Designing a nanobody against Peptidase M15A

This site on Peptidase M15A from Desulfotignum poses a problem of mixed chemistry. Aromatic and small nonpolar side chains lie among acids and bases, on helices and loops, so a binder has to cover greasy surface while accommodating charges of both signs. Every structure here is a prediction, and each verdict on binding comes from scoring a modelled interface, not from a measurement.

Target sequence: MTNSISINWADYFPYLQPHEFVCNCTQKCGLQNMTKEHMDRLYAARVFVDKEGVKFDIISGSRCGPWNQHEGGSFSSDHLTGEGTDIFVPGSRHRFLILEALMKAGFRRIGIGRTFLHAGSAGRNPQEVCWLY

Starting nanobody: QVQLQESGGGLEQPGGSLRLSCATSGVTSDIDLLGWYRQAPGKQRELVATFINDDTIVYADFVEGRFTISRDNAKNTVYLQMNGLRPEDTAVYYCHAVLVRVGRPPLTRYWGQGTQVTVSS

Co-folded model of the target and the binder:
Amino acid sequence: MTNSISINWADYFPYLQPHEFVCNCTQKCGLQNMTKEHMDRLYAARVFVDKEGVKFDIISGSRCGPWNQHEGGSFSSDHLTGEGTDIFVPGSRHRFLILEALMKAGFRRIGIGRTFLHAGSAGRNPQEVCWLY
Amino acid sequence: QVQLQESGGGLEQPGGSLRLSCATSGVTSDIDLLGWYRQAPGKQRELVATFINDDTIVYADFVEGRFTISRDNAKNTVYLQMNGLRPEDTAVYYCHAVLVRVGRPPLTRYWGQGTQVTVSS
Repeated sequence: MTNSISINWADYFPYLQPHEFVCNCTQKCGLQNMTKEHMDRLYAARVFVDKEGVKFDIISGSRCGPWNQHEGGSFSSDHLTGEGTDIFVPGSRHRFLILEALMKAGFRRIGIGRTFLHAGSAGRNPQEVCWLY
Repeated sequence: QVQLQESGGGLEQPGGSLRLSCATSGVTSDIDLLGWYRQAPGKQRELVATFINDDTIVYADFVEGRFTISRDNAKNTVYLQMNGLRPEDTAVYYCHAVLVRVGRPPLTRYWGQGTQVTVSS
């Protein structure tokens, strides 16, 4: 077990805070394994969106194996390794601006849901992909 | 490229005051966050105060109104006025800047060399 010092959450305050990324499982496992490179990209996206006055609500970050399966995630999901984030998208303007910000920030894996966008960073997964849920 | 140079640290008594300065130079027009962190021996660095984008200011809770961040854009300098100093404020204080960029890497962080603040117990 690495009691990770991989990221210092003070570096992402106030825009992104650790409680927003803890696994949502019903067992309340407490998993929060977000990685520096993913969080740096997400932070940059948040800064771009802040200039537009649009909410940037995190709805999913880290997922433990069981919770990832419960959510219908693939075995290789970005969420399992702290390299996936789902952001709430309540409408078409939000979708456009958040999507634009994710691309500007260098995300190369983007999933488009009806009410959310998935930002993925895991290098083990296909790159330069955008998919529909 | 951004250069950051801190000054103003020193030894103080509890309840005393210090004013830290950070001179900024280089390509400073696009700095997104500019402020102060501190790191005590054996601890992780923590935010003290920062400007965010246009003039929004954020303070860490432990500041409790004792410190004030300010800037003089004509001098390219950011300040931290530290009043009501306590022994637990003893740390190296770092000036810190974040520039967010399109692409990869998406951001660059710049740190000064730090200035020691010591508050006697």

Residues are numbered sequentially along each chain, not by an antibody scheme. At the start, the binder's CDR3 lies across the target helix running through Asp40 to Phe48, while its framework and CDR2 meet the target's Ala10 to Tyr15 stretch. Each step edits the best design so far, the parent sequence.

The first step changes binder Pro106 to Tyr, in CDR3, and ranks about the same. Proline rests on target Asp40, Arg41 and Ala105, whereas tyrosine touches Ala105 and Gly106. Binder Gly103 loses its backbone hydrogen bond to target Lys104, and binder Asp32 gains contact with target Val47. These changes may roughly cancel, and proline stays.

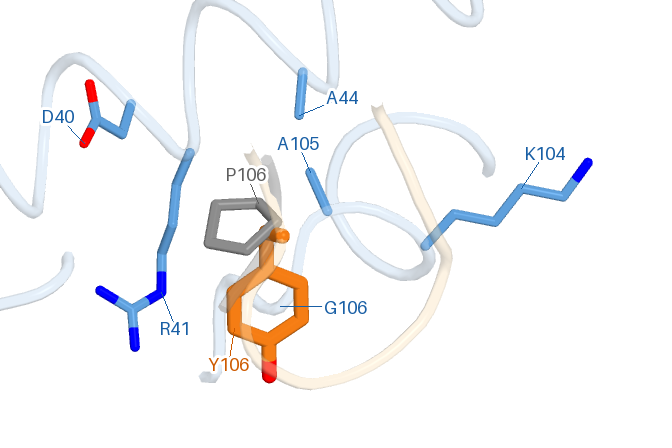
Pro106 to Tyr near target Arg41, Ala105 and Gly106, with the old side chain gray, the new one orange and target residues blue. Only one of the repeated predictions is pictured each time, with dashes for its possible hydrogen bonds; the text follows the consensus of the predictions, so the two can differ.

Changing binder Ile52 to Leu, in CDR2, is predicted to boost binding. Isoleucine touches only target Tyr15, while leucine also reaches Pro14, and neighbouring binder Asn53 gains a backbone hydrogen bond to Tyr15. Branching farther from the backbone probably suits these adjacent rings. The edit enters the parent sequence.

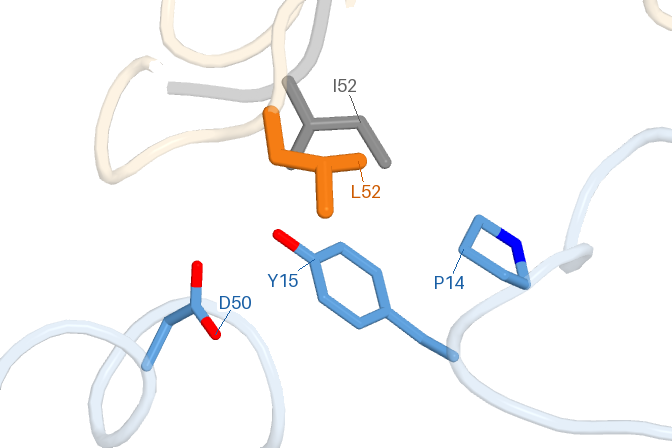
Ile52 to Leu beside target Pro14 and Tyr15.

Binder Leu33 to Arg, in CDR1, is superior by the score. In the parent sequence, leucine leans on target Tyr15. Arginine instead hydrogen bonds to target Tyr43 and the backbone of Phe13, its long side chain apparently tying helix and loop together. Binder Arg109 also trades a hydrogen bond to target Asp11 for a salt bridge with Asp40. Arg33 is carried forward.

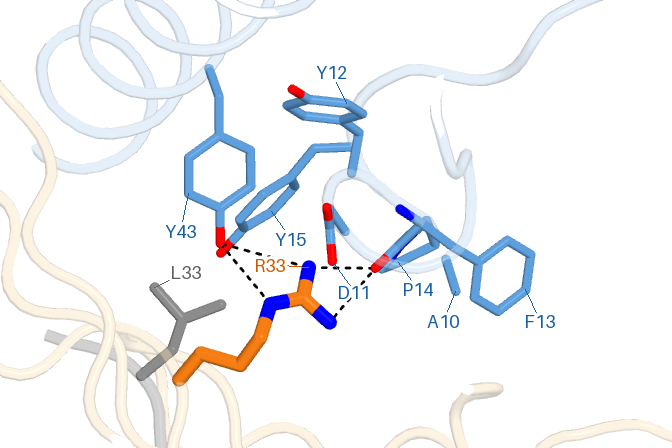
Leu33 to Arg among target Phe13, Tyr15 and Tyr43.

Together, binder Arg33 to Tyr, Leu52 to Tyr and Arg104 to Pro rank far worse. Tyr33 keeps the bond to target Phe13 but not to Tyr43, and Tyr52 keeps target Tyr15 but loses Pro14. In CDR3, Pro104 gives up arginine's contacts with target Gly106 and Arg108. Every edited position loses something, so none can be blamed alone.

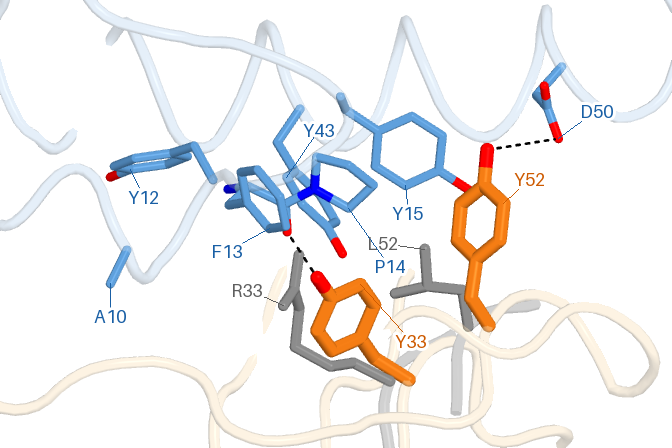
Arg33 to Tyr and Leu52 to Tyr near target Phe13, Pro14, Tyr15 and Tyr43.

The calculation strongly disfavors binder Val100 to Ala. This CDR3 valine nestles against target Ala44, Val47 and Phe48, while alanine only grazes Val47. Removing two methyl groups likely leaves the helix's nonpolar face poorly covered. Valine is retained.

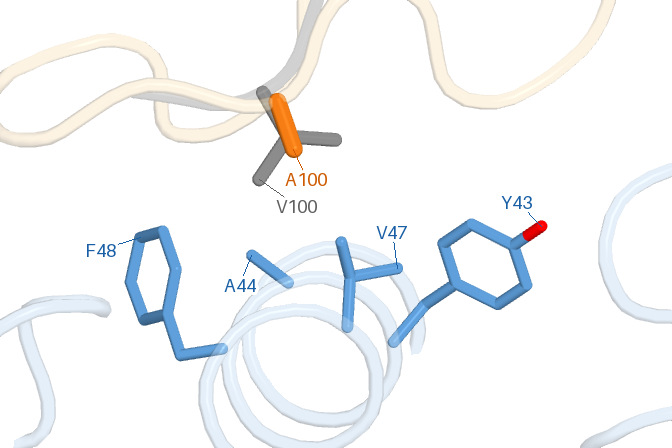
Val100 to Ala facing target Ala44, Val47 and Phe48.

Binder Val102 to Ser, also in CDR3, is expected to reduce affinity. Valine sits against target Phe48 and Lys104. Serine makes a hydrogen bond to the Lys104 backbone but leaves Phe48, and the polar gain seems not to repay the lost packing. The parent sequence stands.

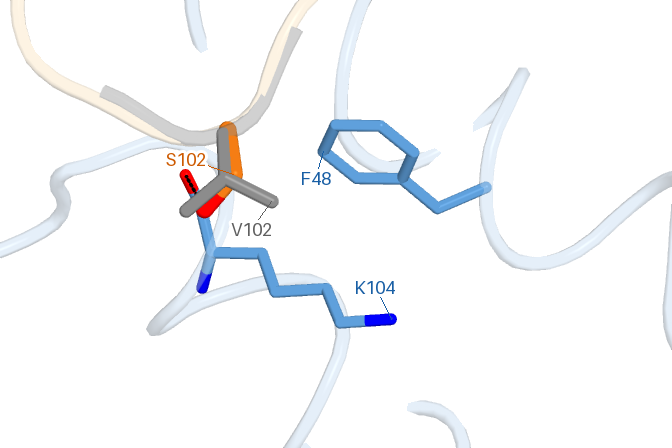
Val102 to Ser beside target Phe48 and Lys104.

A step combining binder Val98 to Ile, Arg104 to Asp and Leu107 to Tyr, all in CDR3, is far inferior by the score. Ile98 brushes target Tyr43, where valine had no steady contact, and Asp104 loses arginine's contacts without finding a partner. Tyr107 keeps leucine's contacts with target Tyr43 and Ala44 but drops Asp40. Binder Gly103's backbone bond also disappears, suggesting a displaced loop, though the responsible edit is unclear.

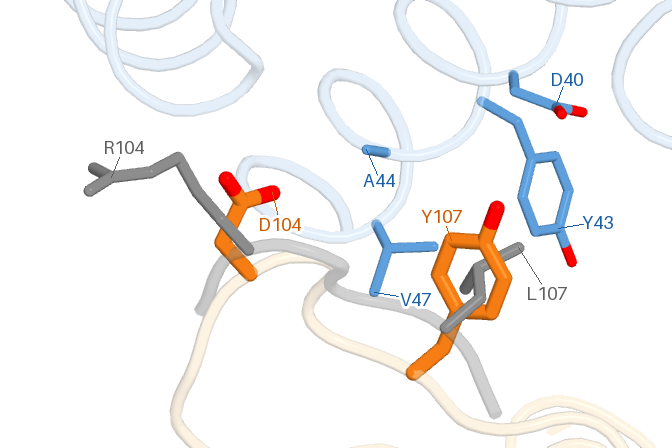
Leu107 to Tyr and Arg104 to Asp, with target Asp40, Tyr43 and Ala44 drawn and the old binder laid onto the new pose.

Binder Val58 to Leu, Val100 to Leu and Arg109 to Lys are jointly predicted to diminish binding sharply. Leu58, in CDR2, still meets target Phe13 and Pro14, and Leu100 keeps valine's partners. Lys109, in CDR3, adds a salt bridge with target Asp11 to the one with Asp40. These contacts do not explain the drop, but binder Leu52 lifts away from target Pro14 and Tyr15, perhaps because the larger side chains alter the fit.

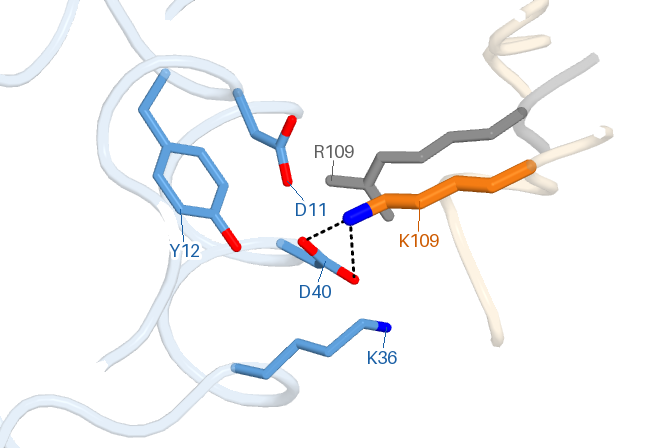
Arg109 to Lys near target Asp11, Lys36 and Asp40.

On its own, binder Leu107 to Phe ranks much worse. The ring keeps target Asp40 and Tyr43 and reaches Tyr12, but leaves Ala44. As with tyrosine here, binder Gly103 loses its backbone bond, and binder Arg104 also comes off the target. An aromatic ring may be too bulky to let CDR3 settle, so leucine remains.

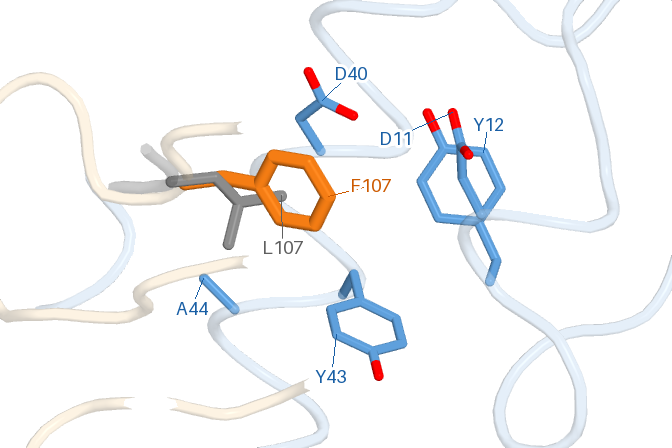
Leu107 to Phe among target Tyr12, Asp40, Tyr43 and Ala44.

Binder Arg33 to Asn is disfavored by the calculation. Asparagine holds the hydrogen bond to target Tyr43 but loses the Phe13 backbone, the reverse of tyrosine's pattern, and binder Arg109's salt bridge with target Asp40 goes too. Asparagine is probably too short to span both partners. Arginine stays.

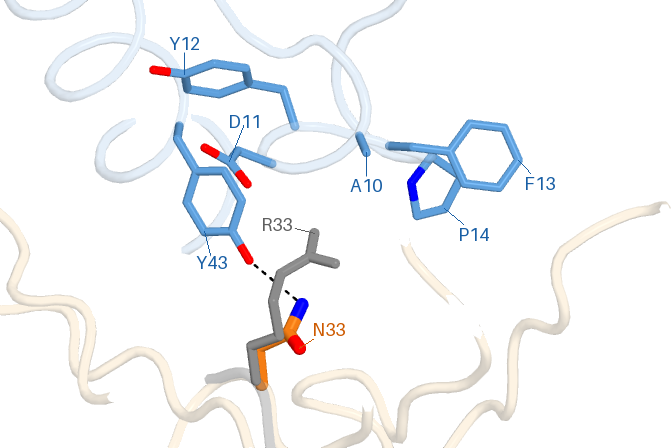
Arg33 to Asn near target Phe13 and Tyr43.

Changing binder Arg104 to Leu leaves the score essentially level. Leucine touches target Arg41 and Gly106 and removes the close approach of like charges at target Arg108, but binder Pro106 loses target Ala44 and Ala105. A positive charge thus seems dispensable here, although the edit is not adopted.

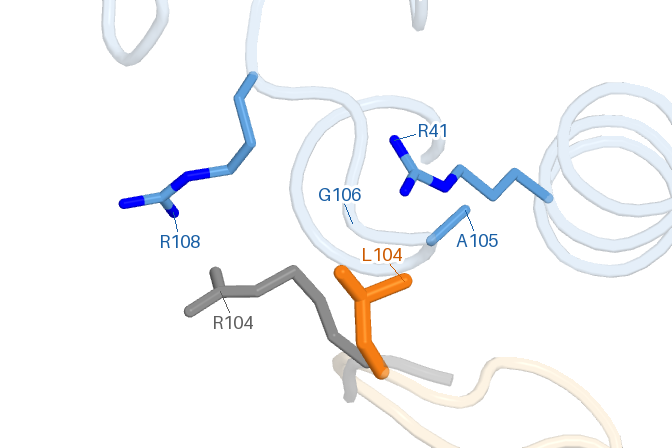
Arg104 to Leu near target Arg41, Gly106 and Arg108.

Binder Pro106 to Trp is expected to reduce affinity greatly. Tryptophan keeps target Arg41 and Ala105, adds Gly106 and hydrogen bonds to the Lys104 backbone, but loses Ala44 and binder Gly103's backbone bond. Tyrosine lost that bond at little cost in an earlier parent sequence, so the loss is unlikely to be the whole explanation. The larger ring may simply fit less well.

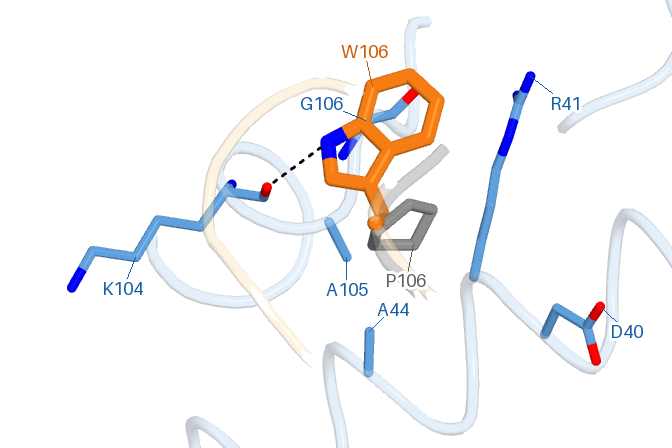
Pro106 to Trp near target Arg41, Ala44, Lys104 and Ala105.

The combination of binder Arg33 to Lys, Val102 to Asp and Gly103 to Arg ranks far worse. The predicted placement is too uncertain to assign new contacts. Plausible liabilities include losing arginine's paired hydrogen bonds, putting a charge against target Phe48 and replacing a flexible CDR3 glycine, but they cannot be separated.

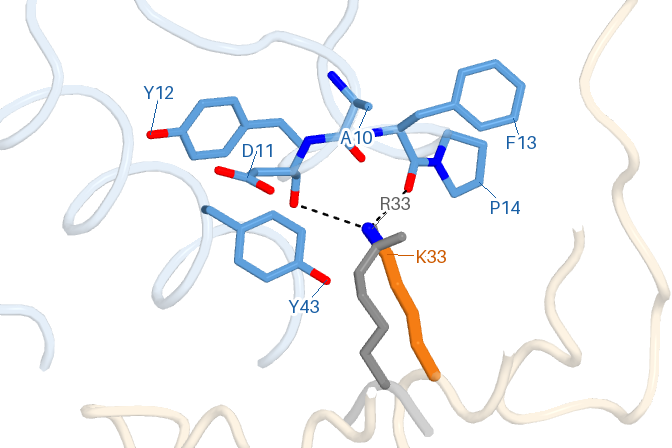
Arg33 to Lys, with target Phe13 and Tyr43 drawn.

Binder Leu52 to Glu, Arg101 to Val and Leu107 to Thr are strongly disfavored by the calculation, again without a reliable binding geometry. In the parent sequence, Arg101 in CDR3 only skims target Phe48 and Lys104, whereas both leucines make steady packing contacts. Making those two polar is a plausible but unproven cause.

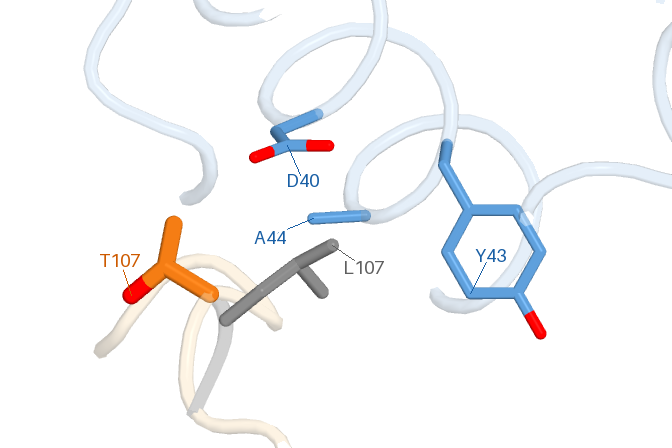
Leu107 to Thr near target Asp40, Tyr43 and Ala44, with the variant laid onto the earlier design's pose.

Binder Ile31 to Phe, Thr56 to Arg and Arg104 to Asp together are predicted to boost binding. Position 31, in CDR1, has no steady contact before or after. Arg56, in CDR2, gains a salt bridge with target Asp50 and a hydrogen bond to Tyr15, where threonine had no lasting partner. Asp104 replaces the like-charge approach to target Arg108 with a salt bridge to Arg41. Better charge matching is a likely reason, but no edit is isolated, and Asp104 found no partner in its earlier combination. All three are kept.

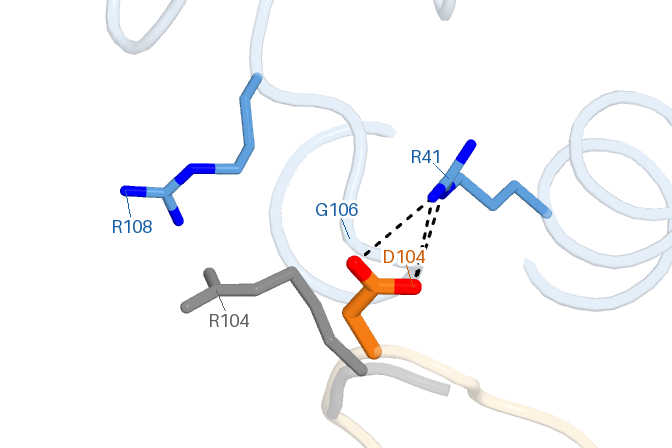
Arg104 to Asp near target Arg41 and Arg108.

This design is the best overall, ranking far better than the start with a confidently predicted interface. It carries Ile31 to Phe, Leu33 to Arg, Ile52 to Leu, Thr56 to Arg and Arg104 to Asp.

Final nanobody: QVQLQESGGGLEQPGGSLRLSCATSGVTSDFDRLGWYRQAPGKQRELVATFLNDDRIVYADFVEGRFTISRDNAKNTVYLQMNGLRPEDTAVYYCHAVLVRVGDPPLTRYWGQGTQVTVSS

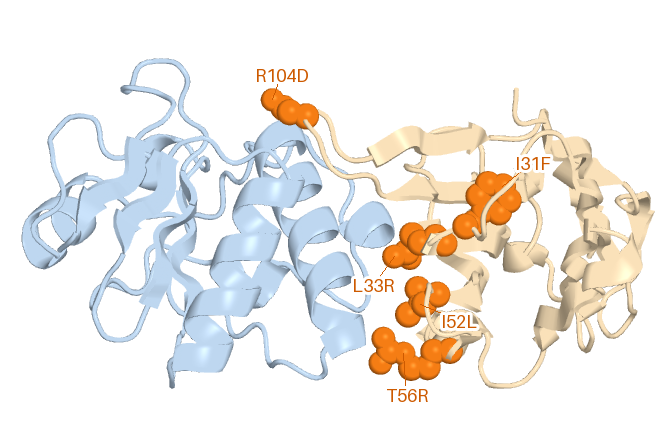
The final complex, with the target pale blue, the binder pale orange and side chains that differ from the start as orange spheres.

Against this target, the predictions favor medium-sized aliphatic side chains on the nonpolar patches: binder Val100 and Val102 around target Phe48, Leu107 against target Tyr43 and Ala44, and Leu52 on target Pro14 and Tyr15. They favor arginine at binder position 33, long enough to link target Tyr43 with the Phe13 backbone. More tentatively, they favor complementary charges, with binder Arg56 facing target Asp50 and binder Asp104 facing target Arg41. The best design also preserves binder Gly103's backbone bond to target Lys104 and binder Arg109's salt bridge with target Asp40. The changes to avoid, by these predictions, are shrinking Val100, making Val102 polar, shortening Arg33 to asparagine, and placing an aromatic ring at 107 or tryptophan at 106.